Target (SMI1/KNR4 family protein from Bacteroidota): MSVDFESIFQHVIPMEGFGRKWRFTEENYDMLPGQDLEQLKPLDQEAAEFLNDYISTAGLHHDVPFTKGFFKTTDHIRISDGNEKEIKKWLYQRGLPFDKPVFLSWDQTDAMIVPWNLVVKYFDSFYYGVSDDLTIMDQSLNWAVLFFHENQIYFGSNTDF

Starting minibinder (71 residues): LRELLEFLRRNLMDFAHEETRKGRARNEEDLMRSIRRLLSQFFTPEQIERFIERYNVAEFIRRFFRKRKRR

Predicted structure:
């Protein structure tokens, strides 16, 4: 019936059912090694809608990148040609636990559960500028990452990691 | 107009994927041409240039093809 954070892992679907699957599986793109691909947990539409509604109801994005006052601290980095190593280092330095499962929400239809280390390692497979706005979070909303469609990554936090 | 801009922006990656899959866009110049043709169905030349500048479509195209060049 309704999705919640207790049941959300029951909404994992095969990658074949994920609307953005070609980003990870087709040879013209960055095909992930099988051991990493198996760790990606695409969600069905009900779970994607739940996450999208959770973010919306919390009021996370009333402003770009985050509603004023939502987070104690914010930081950002610009994605540009050739700075992928710097982006990965910056993401790693956010201090989130390496294997922490995090929620990726693109929209009402597409969401995924991914270990944080794979977000760091393959960030540019999950996000393409212009098209994507990608919010990454957990249930607490004590932190969030926004990959904004203008090639900016924002991090907000109420805690030190 | 705002809703149309957001729709086109959000679907640009899928459009690029289809244009390359169908062989109409084999390089950066081809894809830019395809994108401009798509936008011309809805916008004036001035509006198209503003779209391309605002969203940095050139950078999108460069990044799109950088990943495809891996061997």
């Amino acid at each position: 019936m309704s999705v919640d954070f207790e049941s959300i892992f029951q909404h994992v679907i095969p990658m074949e059912g994920f609307g953005r699957k070609w980003r990870f599986t087709e040879e013209n793109y960055d095909m992930l090694p099988g051991q990493d691909l198996e760790q990606l947990k695409p969600l069905d539409q009900e779970a994607a809608e739940f996450l999208n509604d959770y973010i919306s109801t919390a009021g996370l994005h009333h402003d770009v990148p985050f509603t004023k006052g939502f987070f104690k601290t914010t930081d950002h980095i610009r994605i540009s040609d050739g700075n992928e190593k710097e982006i990965k280092k910056w993401l790693y330095q956010r201090g989130l636990p390496f294997d922490k499962p995090v929620f990726l929400s693109w929209d009402q239809t597409d969401a995924m559960i991914v270990p944080w280390n794979l977000v760091v390692k393959y960030f540019d497979s999950f996000y393409y500028g212009v098209s994507d706005d990608l919010t990454i979070m957990d249930q607490s909303l004590n932190w969030a990452v926004l990959f904004f469609h203008e090639n900016q990554i924002y991090f907000g936090s109420n805690t030190d990691f | 107009l705002r809703e149309l801009l957001e729709f086109l922006r959000r679907n640009l990656m899928d459009f690029a994927h289809e244009e390359t899959r169908k062989g109409r866009a084999r390089n950066e110049e081809d894809l830019m041409r395809s994108i401009r043709r798509l936008l011309s169905q809805f916008f004036t030349p001035e509006q198209i240039e503003r779209f391309i500048e605002r969203y940095n479509v050139a950078e999108f195209i460069r990044r799109f093809f950088r990943k495809r060049k891996r061997r």

The target site is built mostly from loops. It combines the aromatic and nonpolar residues W22, Y29, Y128 and V130 with many acidic ones, including D30, D81, E84, D124, D133 and E150. The binder meets it chiefly through helices 1, 3 and 4. All structures and binding changes described here are computed, not measured. Each candidate is made from, and compared with, the best design so far, called the reference.

## Candidate 1: R63->K

Binder R63, in helix 4, forms a salt bridge with target E84 and a hydrogen bond to the S80 backbone. Versus the reference, R63->K is predicted to bind about equally well. Lysine only grazes target I79, S80, D81 and N151, suggesting that the arginine's bonds are dispensable. The mutation is not kept.

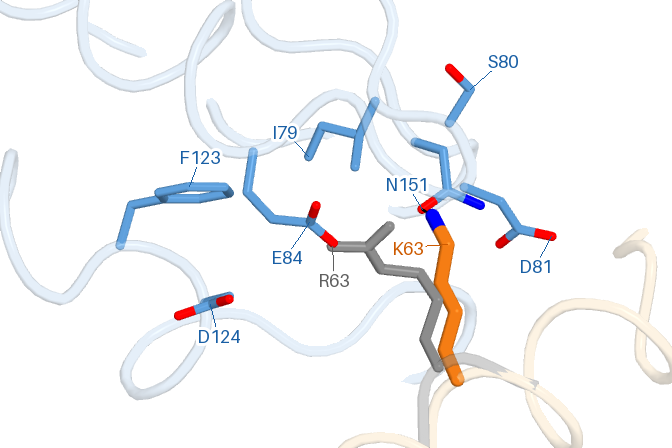
R63->K near target S80, D81 and E84, with the old side chain gray, the new one orange and target residues blue. The close-ups each come from a single predicted structure, whose polar contacts are dashed; some don't hold up in repeat predictions, and the text doesn't count them.

## Candidate 2: E3->D + K67->R

Binder E3, in helix 1, makes no lasting target contact. K67, in helix 4, pairs with target D30 and D124 and rests against Y128. The mutations are expected to leave the binder about as able to bind. D3 stays unengaged, and R67 retains only the Y128 contact, so the salt bridges seem to add little. The reference stands.

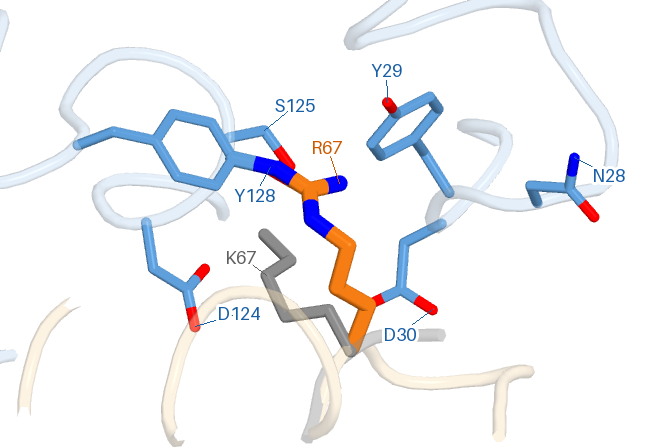
K67->R beside target D30, D124 and Y128.

## Candidate 3: M13->W

Binder M13, in helix 1, lies against target W22 and Y128, and its backbone bonds to S131. M13->W yields a binder modelled as roughly equivalent to the reference, and is not kept. Tryptophan preserves these contacts and adds a hydrogen bond to the target G129 backbone. Losses at binder L12 and R63 may offset the gains.

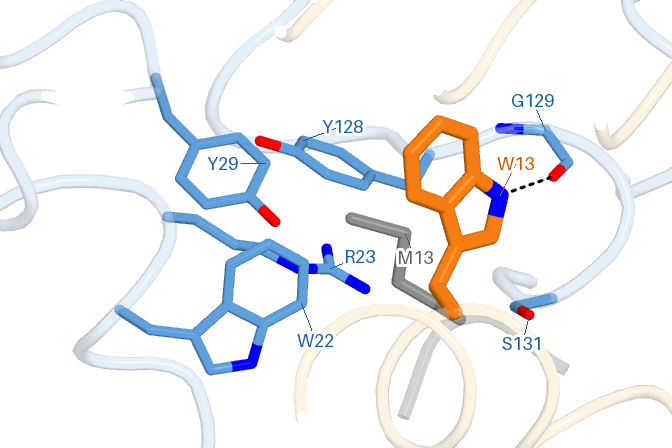
M13->W among target W22, Y128, G129 and S131.

## Candidate 4: R62->A + R63->V

These helix 4 arginines form salt bridges with target D81 and E84, respectively. The candidate is predicted to bind about as well as the reference, which stays. Neither new residue engages the target. Binder E59 also ceases to approach the like-charged target D81, which may compensate for the missing bridges.

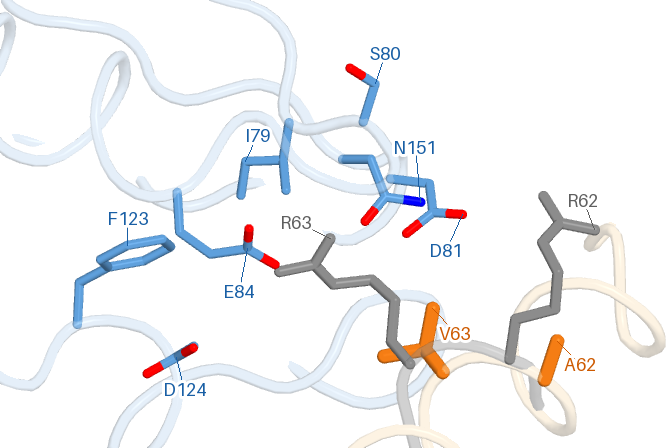
R62->A + R63->V near target S80, D81 and E84.

## Candidate 5: E59->L

Binder E59, in helix 4, pairs with target R78 and lies close to D81. E59->L is expected to leave the binder far better able to bind, and becomes the reference. Leucine settles against target S80, D81 and N151. Replacing a repelled negative charge with a close-fitting neutral side chain probably outweighs the lost salt bridge.

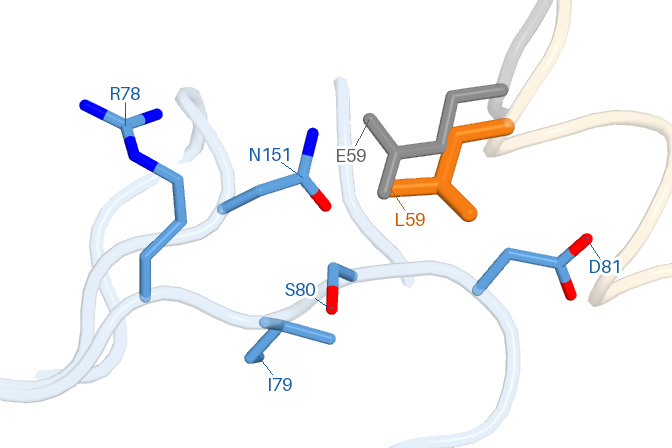
E59->L beside target R78, S80, D81 and N151.

## Candidate 6: R62->K + R68->M

Binder R62 pairs with target D81. R68, in the loop after helix 4, touches target N28 and Y29 and hydrogen-bonds to the latter. Together the mutations yield a predicted tighter binder, and both are carried forward. K62 keeps the salt bridge, M68 lies against target Y29, and binder F64 gains contact with target W22. Nonpolar packing around these rings may help, but neither mutation is tested alone.

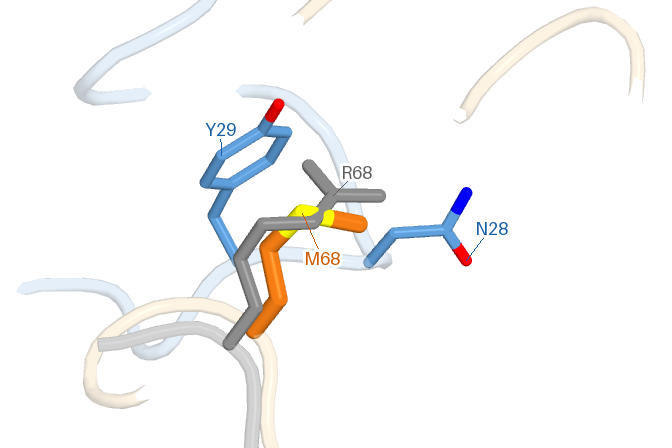
R68->M beside target N28 and Y29.

## Candidate 7: R54->K

Binder R54, in helix 3, forms a salt bridge with target E150. Versus the reference, R54->K has about the same computed binding and is not kept. Lysine hardly reaches E150, so this bridge appears to contribute little.

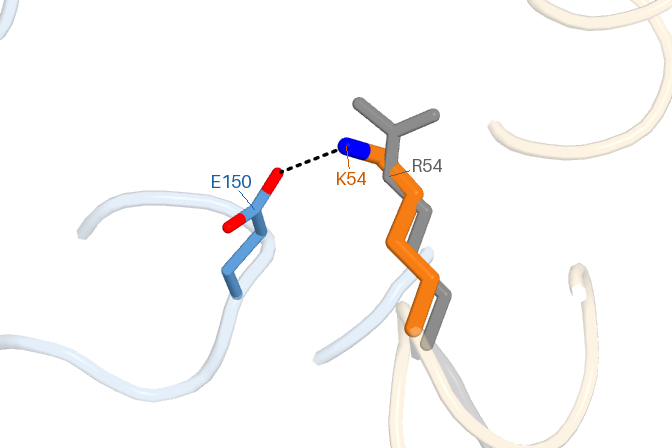
R54->K beside target E150.

## Candidate 8: K67->Y

Binder K67 now lies along target D124, S125 and Y128, with polar bonds to D30, D124 and S125. K67->Y is expected to leave the binder less able to bind, and is set aside. Tyrosine exchanges these contacts for one with target Y29. Since arginine gives up the salt bridges without evident cost, the likelier problem is that a rigid ring fits poorly beside Y128.

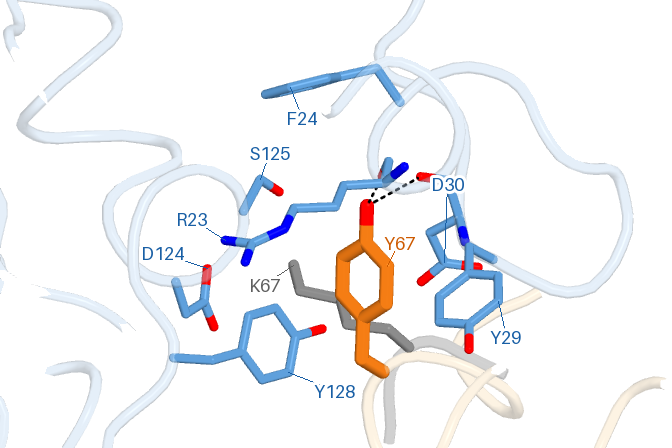
K67->Y among target Y29, D30, D124, S125 and Y128.

## Candidate 9: N56->E

Binder N56, in the loop before helix 4, only brushes target N151. N56->E yields a binder predicted to roughly match the reference, and is not kept. Glutamate pairs with target R78 and hydrogen-bonds to N151, while binder F64 loses target W22. The new polar bonds may merely repay that loss and the cost of shedding water.

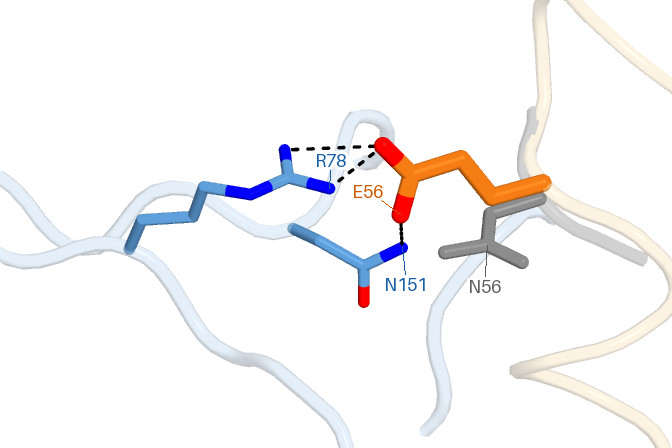
N56->E beside target R78 and N151.

## Candidate 10: R70->K

Binder R70, in the terminal loop, has no persistent target contact in this reference. R70->K is modelled to bind about equally well. Lysine is likewise unengaged and carries the same charge, which probably explains the result. The reference is unchanged.

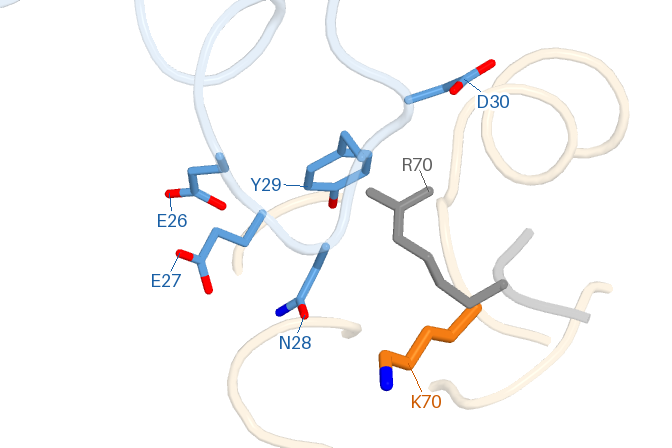
R70->K near target E27, N28, Y29 and D30.

## Candidate 11: N11->D + M68->G

Binder N11, in helix 1, grazes target S131, and M68 rests on target Y29. The mutations are expected to leave binding about the same, and are not kept. Neither new residue holds a contact, and binder K67 loses target D30 and D124. New contacts from binder M13 to target R23 and binder R70 to target D30 may compensate. Methionine at 68 thus appears inessential.

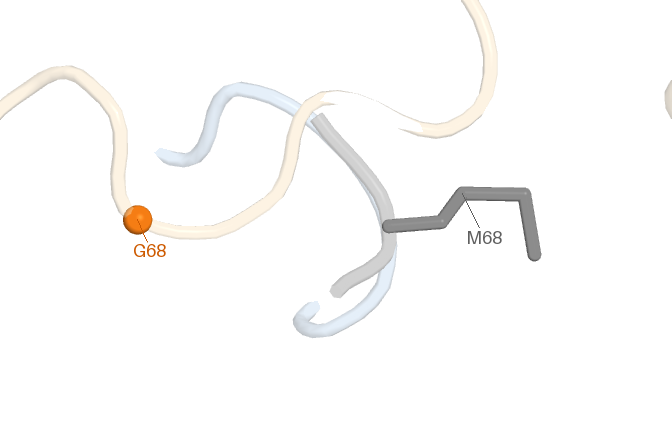
M68->G with the old binder laid onto the new pose, and no target residue close enough to draw.

## Candidate 12: R9->Y + Y55->R

Binder R9, in helix 1, pairs with target D133 and hydrogen-bonds to H149 and the V130 backbone. Y55, in helix 3, lies against target V130, H149 and E150. The pair yields a far looser binder in the prediction and is rejected. The pose shifts: Y9 meets target W22, Y128 and S131, while R55 takes over the bonds to V130 and H149 without reaching D133. Disruption of the R9 network is a plausible cause, although the two effects cannot be separated.

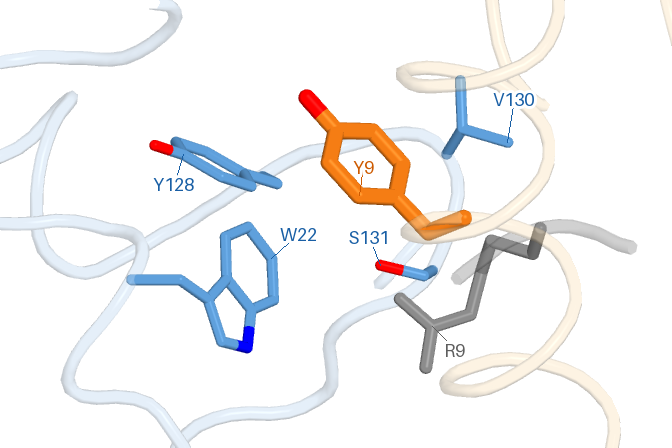
R9->Y near target W22, Y128, V130 and S131, with the old binder laid onto the new pose.

## Candidate 13: L59->P + K67->R

Binder L59 touches target S80 and D81, and K67 lies along target D124, S125 and Y128. Versus the reference, the candidate is predicted to bind far worse and is dropped. P59 loses hold of the target, whereas R67 keeps most of the lysine's contacts. Proline is the likelier cause, since it tends to distort helices and K67->R is tolerated in candidate 2, albeit in a different background.

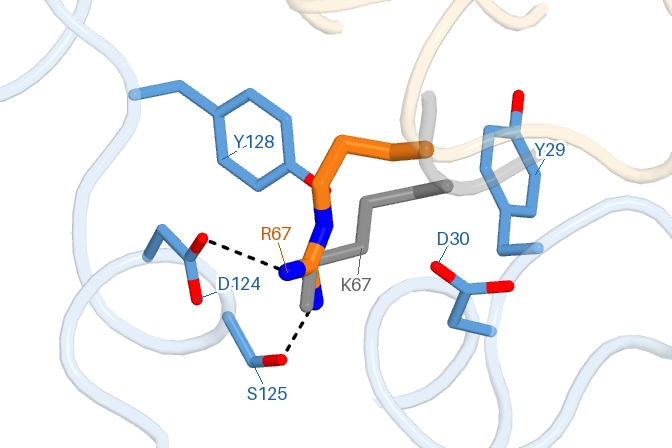
K67->R beside target D124, S125 and Y128.

## Candidate 14: D14->E

Binder D14, in helix 1, makes only glancing contact with target W22. D14->E is expected to leave the binder about as able to bind, and is not kept. The longer side chain rests against W22 and hydrogen-bonds to it, but binder F64 loses that same ring, possibly cancelling the gain.

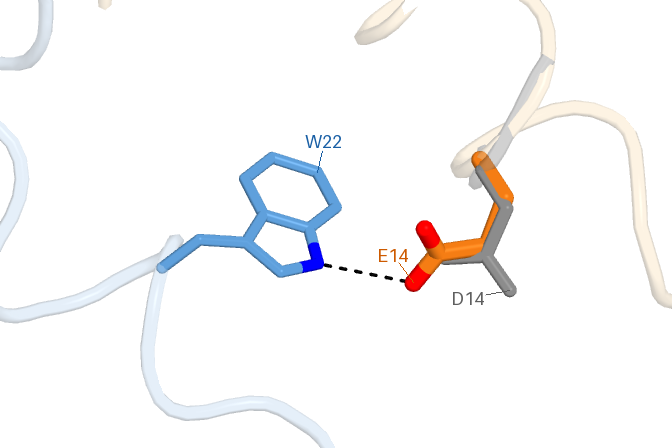
D14->E beside target W22.

## Candidate 15: M13->A

Binder M13 still contacts target W22, Y128 and S131. M13->A yields a binder modelled as far tighter, and becomes the reference. Alanine keeps these contacts, while binder D14 and H17 gain hydrogen bonds to target W22 and Y29, respectively, and binder F64 reaches target Y128. A small, helix-favoring residue may let its neighbors seat better. Tryptophan carries no evident penalty here, however, so size alone does not explain the result.

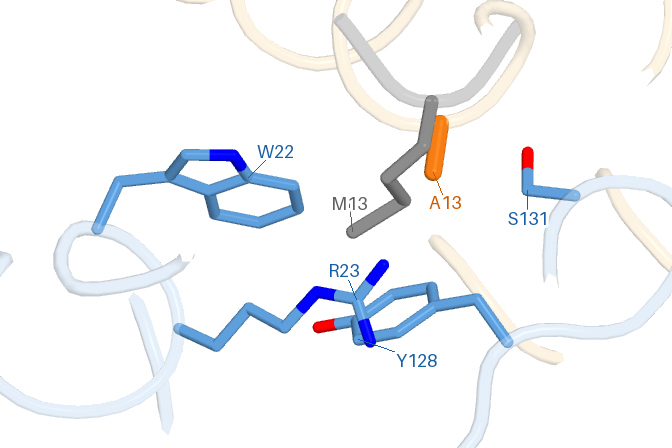
M13->A among target W22, R23, Y128 and S131.

## Candidate 16: R9->I + K67->L

Binder R9 bonds to target V130, S131, D133 and H149, and K67 now bonds to the backbones of target D30, D124 and Y127. The candidate is predicted to bind far worse than the reference, which stays. I9 still touches target V130 and S131, and L67 touches target D124 and Y128, but neither side chain can form polar bonds. That loss probably explains the decline, with each mutation's share unknown.

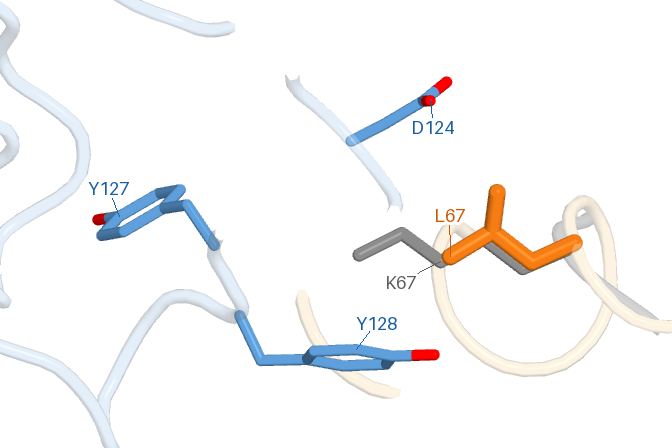
K67->L beside target D124, Y127 and Y128.

## Candidate 17: H17->L + M68->N

Binder H17, in helix 1, touches target W22 and E26 and hydrogen-bonds to Y29, on which binder M68 also rests. The mutations are expected to leave the binder less able to bind, and are not kept. Both new residues touch Y29, but the hydrogen bond is gone and binder F64 loses target Y128. Because position 68 tolerates glycine in candidate 11, H17->L is the more probable cause, though it is not isolated.

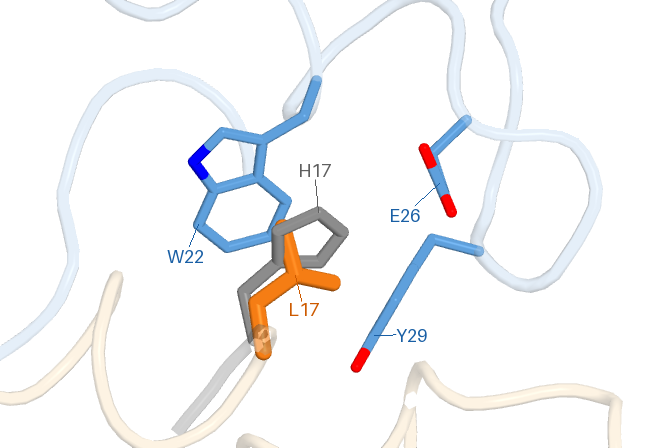
H17->L beside target W22, E26 and Y29.

## Resulting design and target preferences

The best design is candidate 15, which carries M13->A + E59->L + R62->K + R68->M and is predicted to bind far better than the start.

Its sequence: LRELLEFLRRNLADFAHEETRKGRARNEEDLMRSIRRLLSQFFTPEQIERFIERYNVALFIKRFFRKMKRR

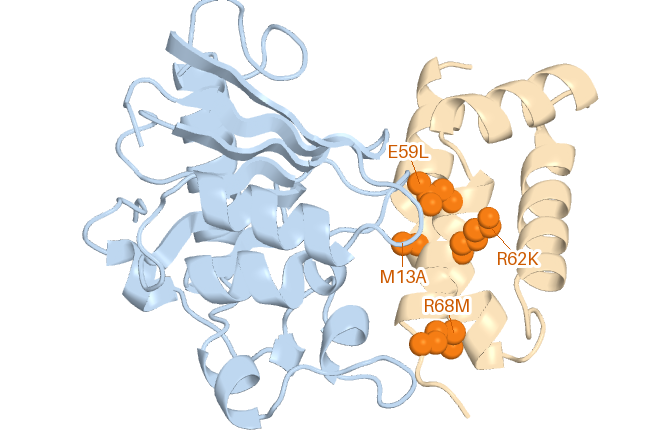
The final complex, with the target pale blue, the binder pale orange and side chains that differ from the start as orange spheres.

The predictions favor a binder that covers target W22, Y29, Y128 and V130 with nonpolar and aromatic side chains, here L12, A13, Y55, F60 and F64. The clearest preferences are for alanine at binder position 13 and for leucine over glutamate at 59, beside target D81. Paired mutations suggest keeping binder R9, which bonds to target D133 and H149, together with Y55, and keeping H17, which bonds to target Y29. Position 67 appears to suit a long, flexible, basic residue. Binder K62 and M68 are favored together, although neither is shown to be necessary.

The predictions disfavor tyrosine at 67 and the combinations that put proline at 59, leucine at 17, or an uncharged residue at 9. Adding or removing salt bridges at binder positions 54, 56, 62 and 63 changes computed binding little, despite the many acidic residues at this site.